# Substitutions in a nanobody against a Thermodesulfobium peptidase S24 and S26 domain protein

Target sequence: MQRTGFPSPARNYEKLDLDFNKLLIDSPSSTFFFKTKRDYKELGLKNGDIIIVDRSKNPKKSVLSVVLLDGRLTIKDTSDIKPETEIFGKITYVIRKL

Starting nanobody, numbered sequentially along the chain: QVQLQESGGGLVQAGGSLRLSCAASGTIFRLALMGWYRQAPGKEREFVAAIIDPRIINYADSVKGRFTISRDNAKNTVYLQMNSLKPEDTAVYYCAVQDLGFLDDDDYDYWGQGTQVTVSS

Modelled complex:
């Protein structure tokens, strides 16, 4: 089927694609979802927040990450952890239901 | 439903080694958090080691450098190699598994029955 080449108003219209999988997930095989069970007041996070983590990203600087400490997964700013602490992945998004 | 079976405990002299195994039956996600805990008589249960995949590993300070946790996903089995054992390591050792989905979740979903480790001088 050939396109007519005739411009229409829709050709110049840019529409946000609201497929959250496409917007929020760069690499599905490395992306994980968690729910918080408490407030993190110093980090601005609240109980019940949904945390999106990407394990393909290397958190080289001060970022929020999920880490394994004392047998449990928790959130830390990477500037606040010991160098030997194992990082599960970098937090890329926080989703909060108001 | 997951059932966990520990094995490999026993009596060993100080300085010796034991290897604990924990076989899981049922469905476990490949990236579940698996761990070892121990409880000595009259004491609270304490964390020993945890692993998510071959590379995300966490040890209690008291066992770091002496104990090694590993897992074999094909066998749904987690291991704890315990070297340079001390009398203070005497305890019942429990295997535990938690499915990922919540942060700060100290209540693991499944626990084994435990295996006794006794270290004599």
């Amino acid at each position: 089927m050939q396109r007519t080449g005739f411009p229409s108003p829709a050709r110049n219209y840019e529409k946000l694609d609201l497929d959250f999988n496409k917007l929020l997930i760069d690499s599905p095989s490395s992306t994980f979802f968690f729910k918080t069970k408490r407030d993190y007041k110093e980090l601005g996070l609240k109980n019940g927040d949904i945390i999106i983590v990407d394990r393909s990203k290397n958190p080289k600087k001060s970022v929020l990450s999920v880490v394994l400490l004392d047998g449990r997964l928790t959130i830390k700013d990477t500037s606040d952890i010991k160098p030997e602490t194992e990082i599960f992945g970098k937090i890329t998004y926080v989703i909060r239901k108001l | 439903q997951v059932q966990l079976q520990e094995s490999g405990g026993g009596l060993v002299q100080a300085g010796g080694s034991l290897r604990l195994s924990c076989a899981a039956s049922g469905t476990i996600f490949r990236l579940a958090l698996m761990g070892w805990y121990r409880q000595a008589p009259g004491k609270e249960r304490e964390f020993v080691a945890a692993i998510i995949d071959p590379r995300i590993i966490n040890y209690a300070d008291s066992v770091k450098g002496r104990f090694t946790i590993s897992r074999d996903n094909a066998k749904n089995t987690v291991y704890l190699q315990m070297n340079s054992l001390k009398p203070e390591d005497t305890a019942v050792y429990y295997c535990a598994v938690q499915d990922l989905g919540f942060l700060d979740d100290d209540d693991y979903d499944y626990w084994g029955q435990g295996t006794q480790v006794t270290v004599s001088s």

All structures here are computed, and every statement about binding comes from a prediction rather than a measurement.

## I56V, I57T and F102Y

Together, I56V and I57T in CDR2 and F102Y in CDR3 are predicted to be beneficial. The smaller V56 still rests against target L68 and adds contact with target E86, while position 57 only grazes them, before and after. Y102 lies against target K35 and K37, as the phenylalanine did. No substitution can be credited alone, and all three carry forward into the parent, the best design so far.

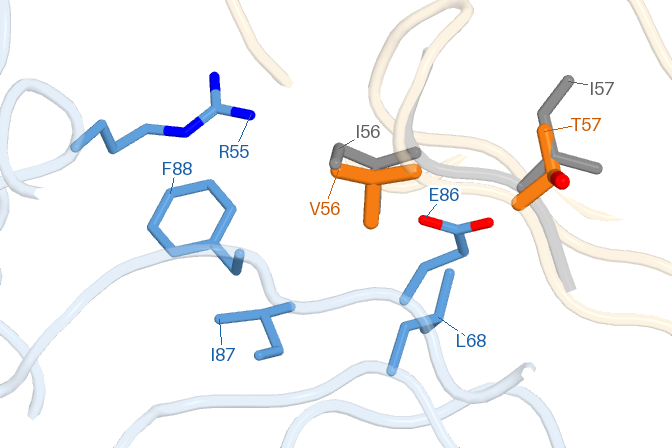
I56V and I57T near target L68 and E86, with old side chains in gray, new ones in orange and target residues in blue. Here and below, any dashes link polar atoms that lie close in one sampled model; the discussion ignores those that don't recur across predictions.

## I52V and D53Y

The CDR2 pair I52V and D53Y is predicted to be neutral. V52 keeps target F88 but no longer reaches target L73. Y53 trades a salt bridge with target R55 for a backbone hydrogen bond, and binder T57 gains hydrogen bonds to target E86. The gains and losses may cancel, and the parent stays.

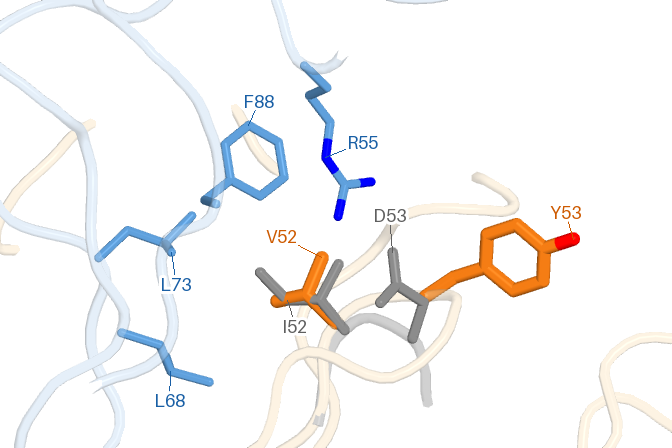
I52V and D53Y with target R55, L68, L73 and F88.

## L31N and N58D

With L31N in CDR1 and N58D in CDR2, the nanobody is more likely to bind, by the model. N31 stays on target F32 but gives up target F88. Like the asparagine before it, D58 sits against target L68 and L69 and hydrogen-bonds to the backbone of target D70 and G71.

A carboxylate can be a strong acceptor for backbone NH groups, which might outweigh the like charge of nearby target D70, although neither substitution is tested alone. This mutant becomes the parent.

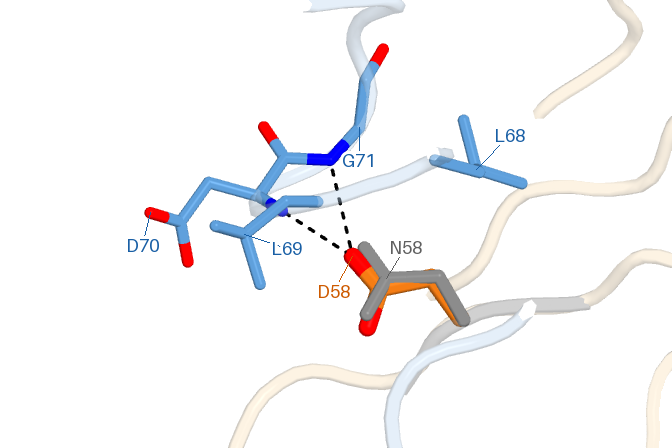
N58D beside target L68, L69, D70 and G71.

## L33Y and I51V

L33Y in CDR1 and I51V in CDR2 are predicted to be strongly deleterious as a pair. In the parent, binder L33 leans on target L68, which binder I51 only brushes. The mutant cannot be placed reliably on the target, so there are no new contacts to interpret. Tyrosine may be too bulky here, but that is conjecture.

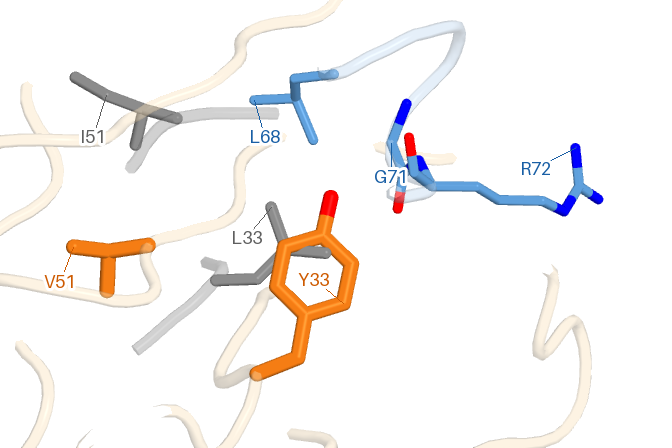
L33Y and I51V with target L68, G71 and R72.

## L33F and L100M

The model makes the mutant with L33F in CDR1 and L100M in CDR3 far less likely to bind. Both side chains touch more of the target: F33 extends beyond target L68 to G71 and R72, and M100 adds target L73 and F88 to F32 and F34.

However, binder D58 loses target L69, and binder Y108 loses its hydrogen bond to the backbone of target G71. The larger ring may crowd this turn of the target, a reminder that extra contact need not mean a better fit.

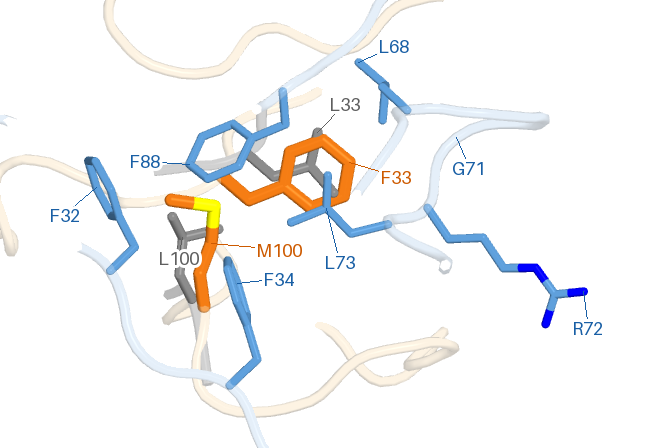
L100M and L33F among target F32, F34, L68, G71, R72, L73 and F88.

## L103G, D105T and Y108K

Combining L103G, D105T and Y108K in CDR3 is predicted to be highly deleterious. The parent's L103 nestles among target F34, I51, V66, L73 and I75 and pairs its backbone with target K35. Glycine, with no side chain to fill this hydrophobic patch, merely skims F34.

T105 touches target F34 instead of forming a salt bridge with target K37, and K108 has no stable partner. The binder shifts, and its G101 and Y102 also let go of target K35, suggesting that the loop has lost its anchorage.

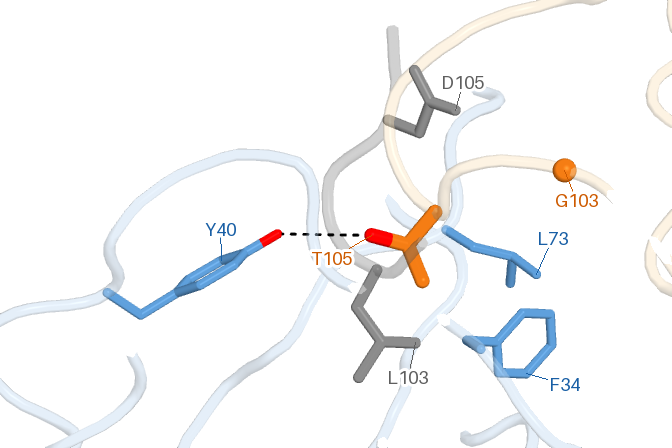
L103G and D105T near target F34, Y40 and L73, with the old binder laid onto the new pose.

## L103F, D104N and D106E

The CDR3 substitutions L103F, D104N and D106E leave the nanobody much less likely to bind, by the model. F103 still occupies the hydrophobic patch, but the polar network beside it changes. The parent's D104 forms a salt bridge with target R38, hydrogen-bonds to target Y40 and T74, and pairs its backbone with target L73. Neutral N104 only rests against target K37.

E106 replaces the salt bridge to target R72 with a backbone hydrogen bond. Binder D105 picks up target R38, apparently without making up for these losses.

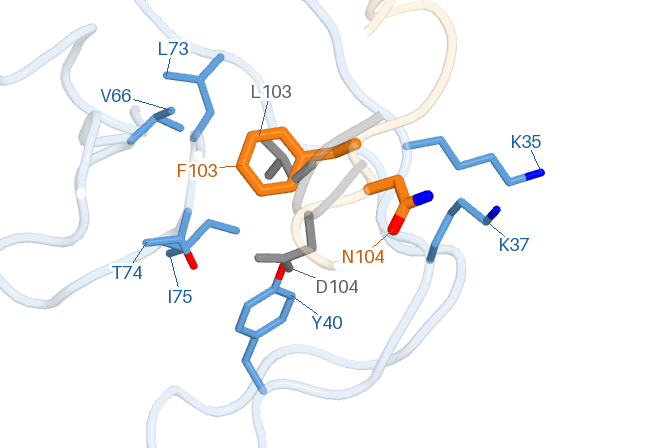
L103F and D104N with target K35, K37, Y40, V66, L73, T74 and I75.

## N31Q and D58K

A large deleterious effect is predicted for N31Q in CDR1 with D58K in CDR2. Q31 keeps target F32 and adds a hydrogen bond to the backbone of target F33. K58 leaves the target's L68 to G71 segment for a salt bridge with target E86. The binder moves, and its L33 and V56 come off target L68. The new charge pair is probably a poor exchange for the short aspartate's hold on the backbone.

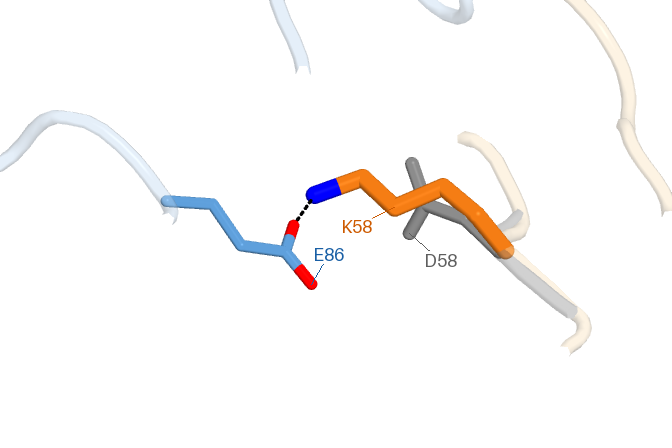
D58K and target E86, with the old binder laid onto the new pose.

## F29Y and P54K

With F29Y in CDR1 and P54K in CDR2, the mutant is about as likely to bind as the parent, by the model. Neither position makes a lasting target contact before or after, which probably explains the tolerance. Binder V56 loses target E86 at little apparent cost. The parent is retained.

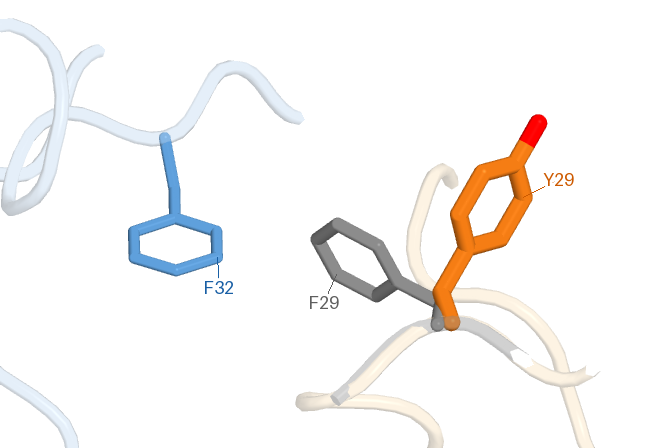
F29Y shown with target F32.

## G101M, D105P and D106S

G101M, D105P and D106S, all in CDR3, are predicted to be severely deleterious. M101 preserves the backbone hydrogen bond with target K35, but P105 and S106 give up the salt bridges to target K37 and R72, respectively. Removing negative charge opposite this basic surface is a plausible cause, and proline may also constrain the loop.

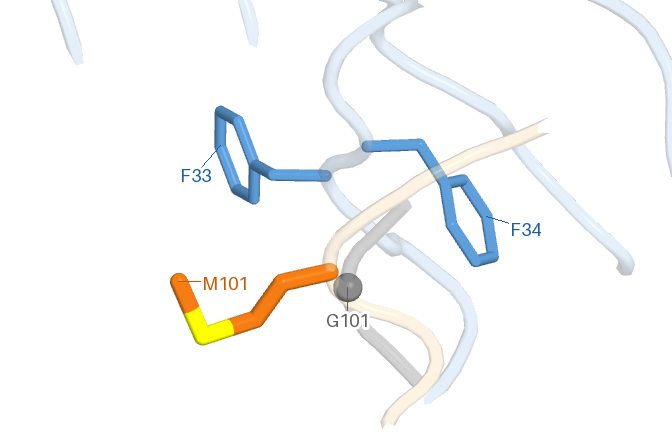
G101M beside target F33 and F34.

## V56L and G101R

Pairing V56L in CDR2 with G101R in CDR3 makes binding less likely, by the model. L56 keeps target L68 and E86 and reaches target F88, while R101 retains the backbone bond to target K35. Binder D104 now nestles against target Y40 instead of R38. The contacts do not clearly explain the decline, though arginine may be unwelcome near the target's lysines.

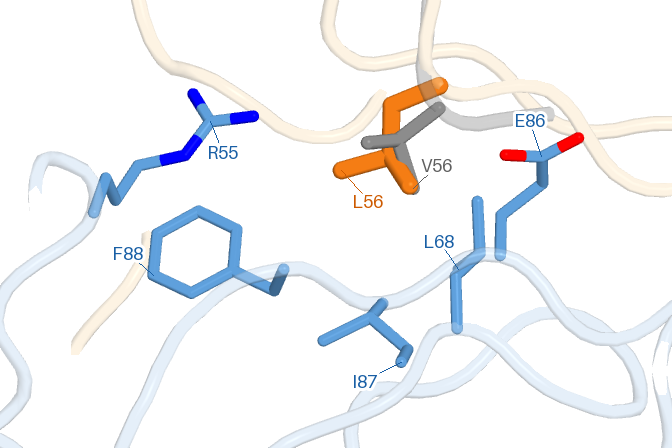
V56L with target R55, L68, E86, I87 and F88.

## V56L, G101R and L103V

The combination of V56L, G101R and L103V is predicted to be deleterious relative to the parent. L56 and R101 behave as in the previous mutant. In CDR3, V103 holds most of the hydrophobic patch and the backbone bond to target K35, exchanging target I51 for T36. The setback is of similar size with or without L103V, which suggests that a smaller aliphatic residue is tolerable here.

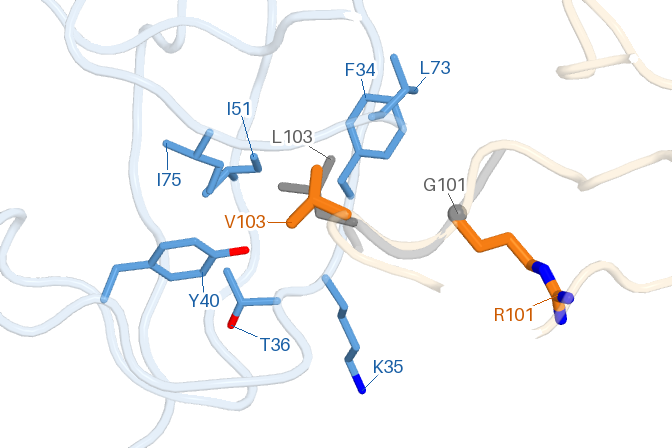
L103V and G101R with target F34, K35, T36, Y40, I51, L73 and I75.

## I52L and L100Y

By the model, a nanobody carrying I52L in CDR2 and L100Y in CDR3 is far less likely to bind. L52 keeps target F88 and adds target L73. Y100, however, finds no steady contact, whereas leucine lay against target F32 and F34. A rigid ring with a polar tip may fit these phenylalanines poorly, although the pair does not isolate that effect.

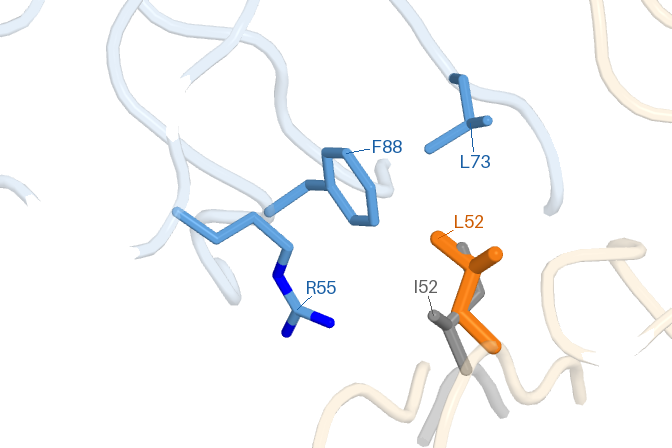
I52L near target R55, L73 and F88.

## N31M, D53Y and D104Y

N31M, D53Y and D104Y, one in each CDR, are predicted to be strongly deleterious. M31 touches target F88 as well as F32, and position 53 remains marginal. Y104 loses the aspartate's bonds to target R38, Y40 and T74 and only grazes target L73. Binder G101 and D105 also lose their bonds to target K35 and K37. Since D53Y appeared earlier in a neutral mutant, D104Y is the likeliest cause.

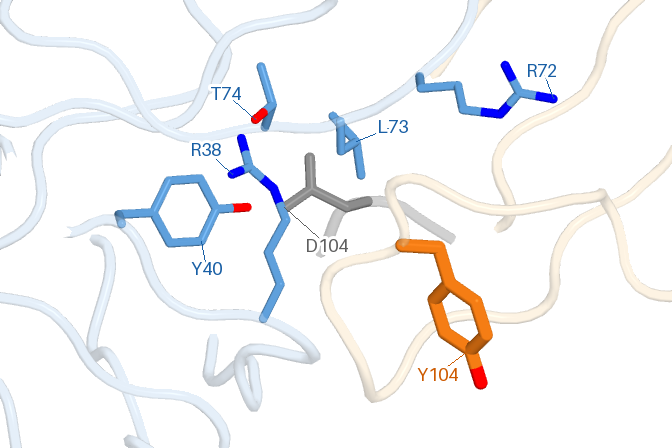
D104Y with target R38, Y40, R72, L73 and T74.

## V56I and D106R

The model finds binding much less likely with V56I in CDR2 and D106R in CDR3. I56, the starting residue, keeps target L68 but loses target E86. R106 hardly meets target R72, with which the aspartate formed a salt bridge. Turning an attractive charge pair into a repulsive one probably accounts for much of the drop.

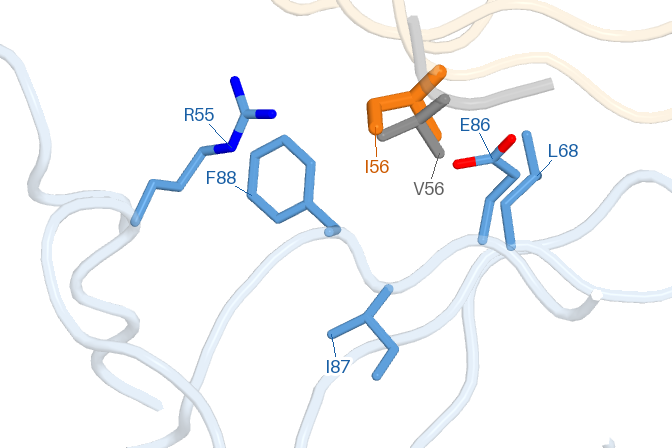
V56I beside target R55, L68, E86, I87 and F88.

## I52M and D106T

For I52M in CDR2 with D106T in CDR3, the prediction is highly deleterious. M52 reaches target L73 in addition to F88, while T106 loses the salt bridge to target R72. Binder D104 takes up that arginine, and binder R30 bonds to the backbone of target S29, yet neither rescues the mutant. Simply removing the charge at 106 may be costly, though methionine could contribute.

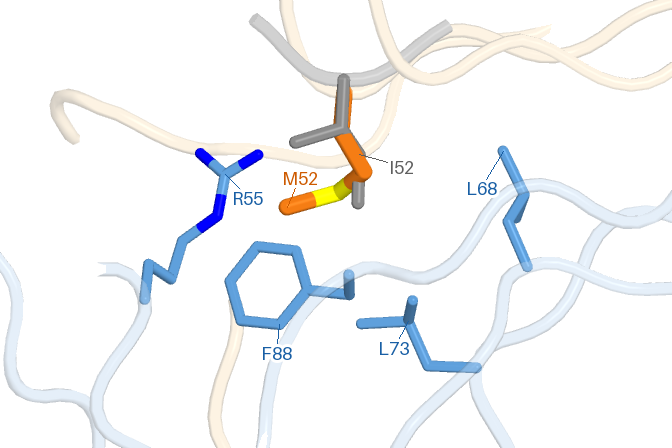
I52M with target R55, L68, L73 and F88.

## L33G, R55T and D104E

The mutant with L33G in CDR1, R55T in CDR2 and D104E in CDR3 is far less likely to bind, by the model. Its position on the target is uncertain, so only the parent's contacts offer clues. Glycine removes the side chain that met target L68, and glutamate may be too long for the network around target R38. Binder R55 scarcely touched target E86 and seems less important.

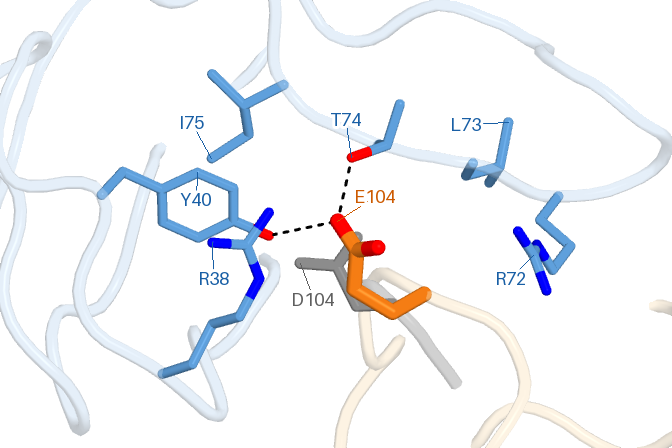
D104E with target R38, Y40, R72, L73, T74 and I75.

## D104E and D105L

The adjacent CDR3 substitutions D104E and D105L are predicted to be severely deleterious. Despite keeping its charge, E104 loses the aspartate's network and just lies against target K37. L105 abandons the salt bridge to that lysine for target F34, L73 and I75 and the backbone of target K35, all partners of binder L103 in the parent. This suggests that the loop slips out of register as the new leucine competes for the hydrophobic patch.

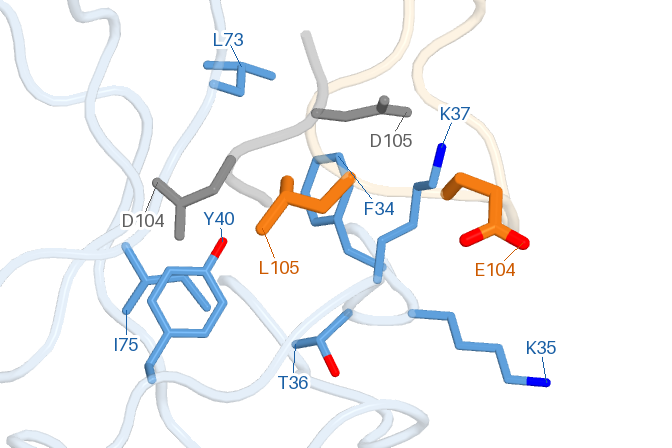
D104E and D105L near target F34, K35, K37, L73 and I75, with the old binder laid onto the new pose.

## The resulting design and what the target favors

The best design overall carries L31N, I56V, I57T, N58D and F102Y. By the model, it is far more likely to bind than the starting nanobody, and its interface is predicted with confidence.

Final sequence: QVQLQESGGGLVQAGGSLRLSCAASGTIFRNALMGWYRQAPGKEREFVAAIIDPRVTDYADSVKGRFTISRDNAKNTVYLQMNSLKPEDTAVYYCAVQDLGYLDDDDYDYWGQGTQVTVSS

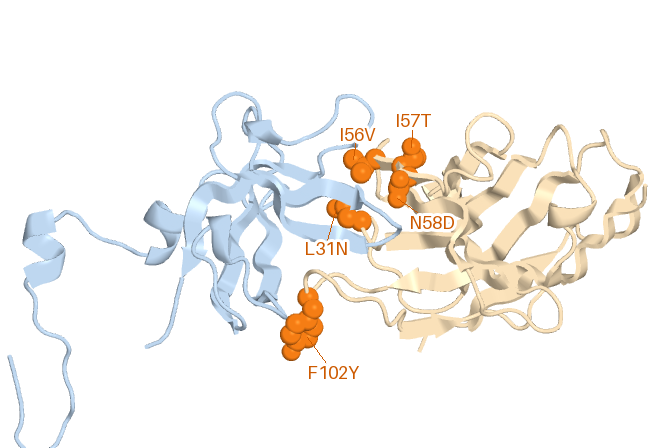
The whole final complex, with the target in pale blue, the binder in pale orange and side chains that differ from the start as orange spheres.

The predictions favor a CDR3 that combines hydrophobic packing, backbone pairing and negative charge, although grouped substitutions make each position's role an inference. Leucine at 100 suits target F32 and F34. An aliphatic residue at 103, leucine in the best design, fills the patch around target V66, L73 and I75, and binder G101 and L103 pair with the backbone of target K35. Aspartates at 104, 105 and 106 meet target R38, K37 and R72, respectively, and every mutant that replaces any of them is predicted to fare far worse.

Outside CDR3, the model favors modest aliphatic side chains at 33 and 56 against target L68 and at 52 against target F88. It also prefers a short hydrogen-bond acceptor at 58 for the backbone of target D70 and G71, while binder positions 29, 53 and 54 appear more permissive. The predictions argue against aromatic rings at 33 or 100, glycine at 33 or 103, and positive charge at 58, 101 or 106.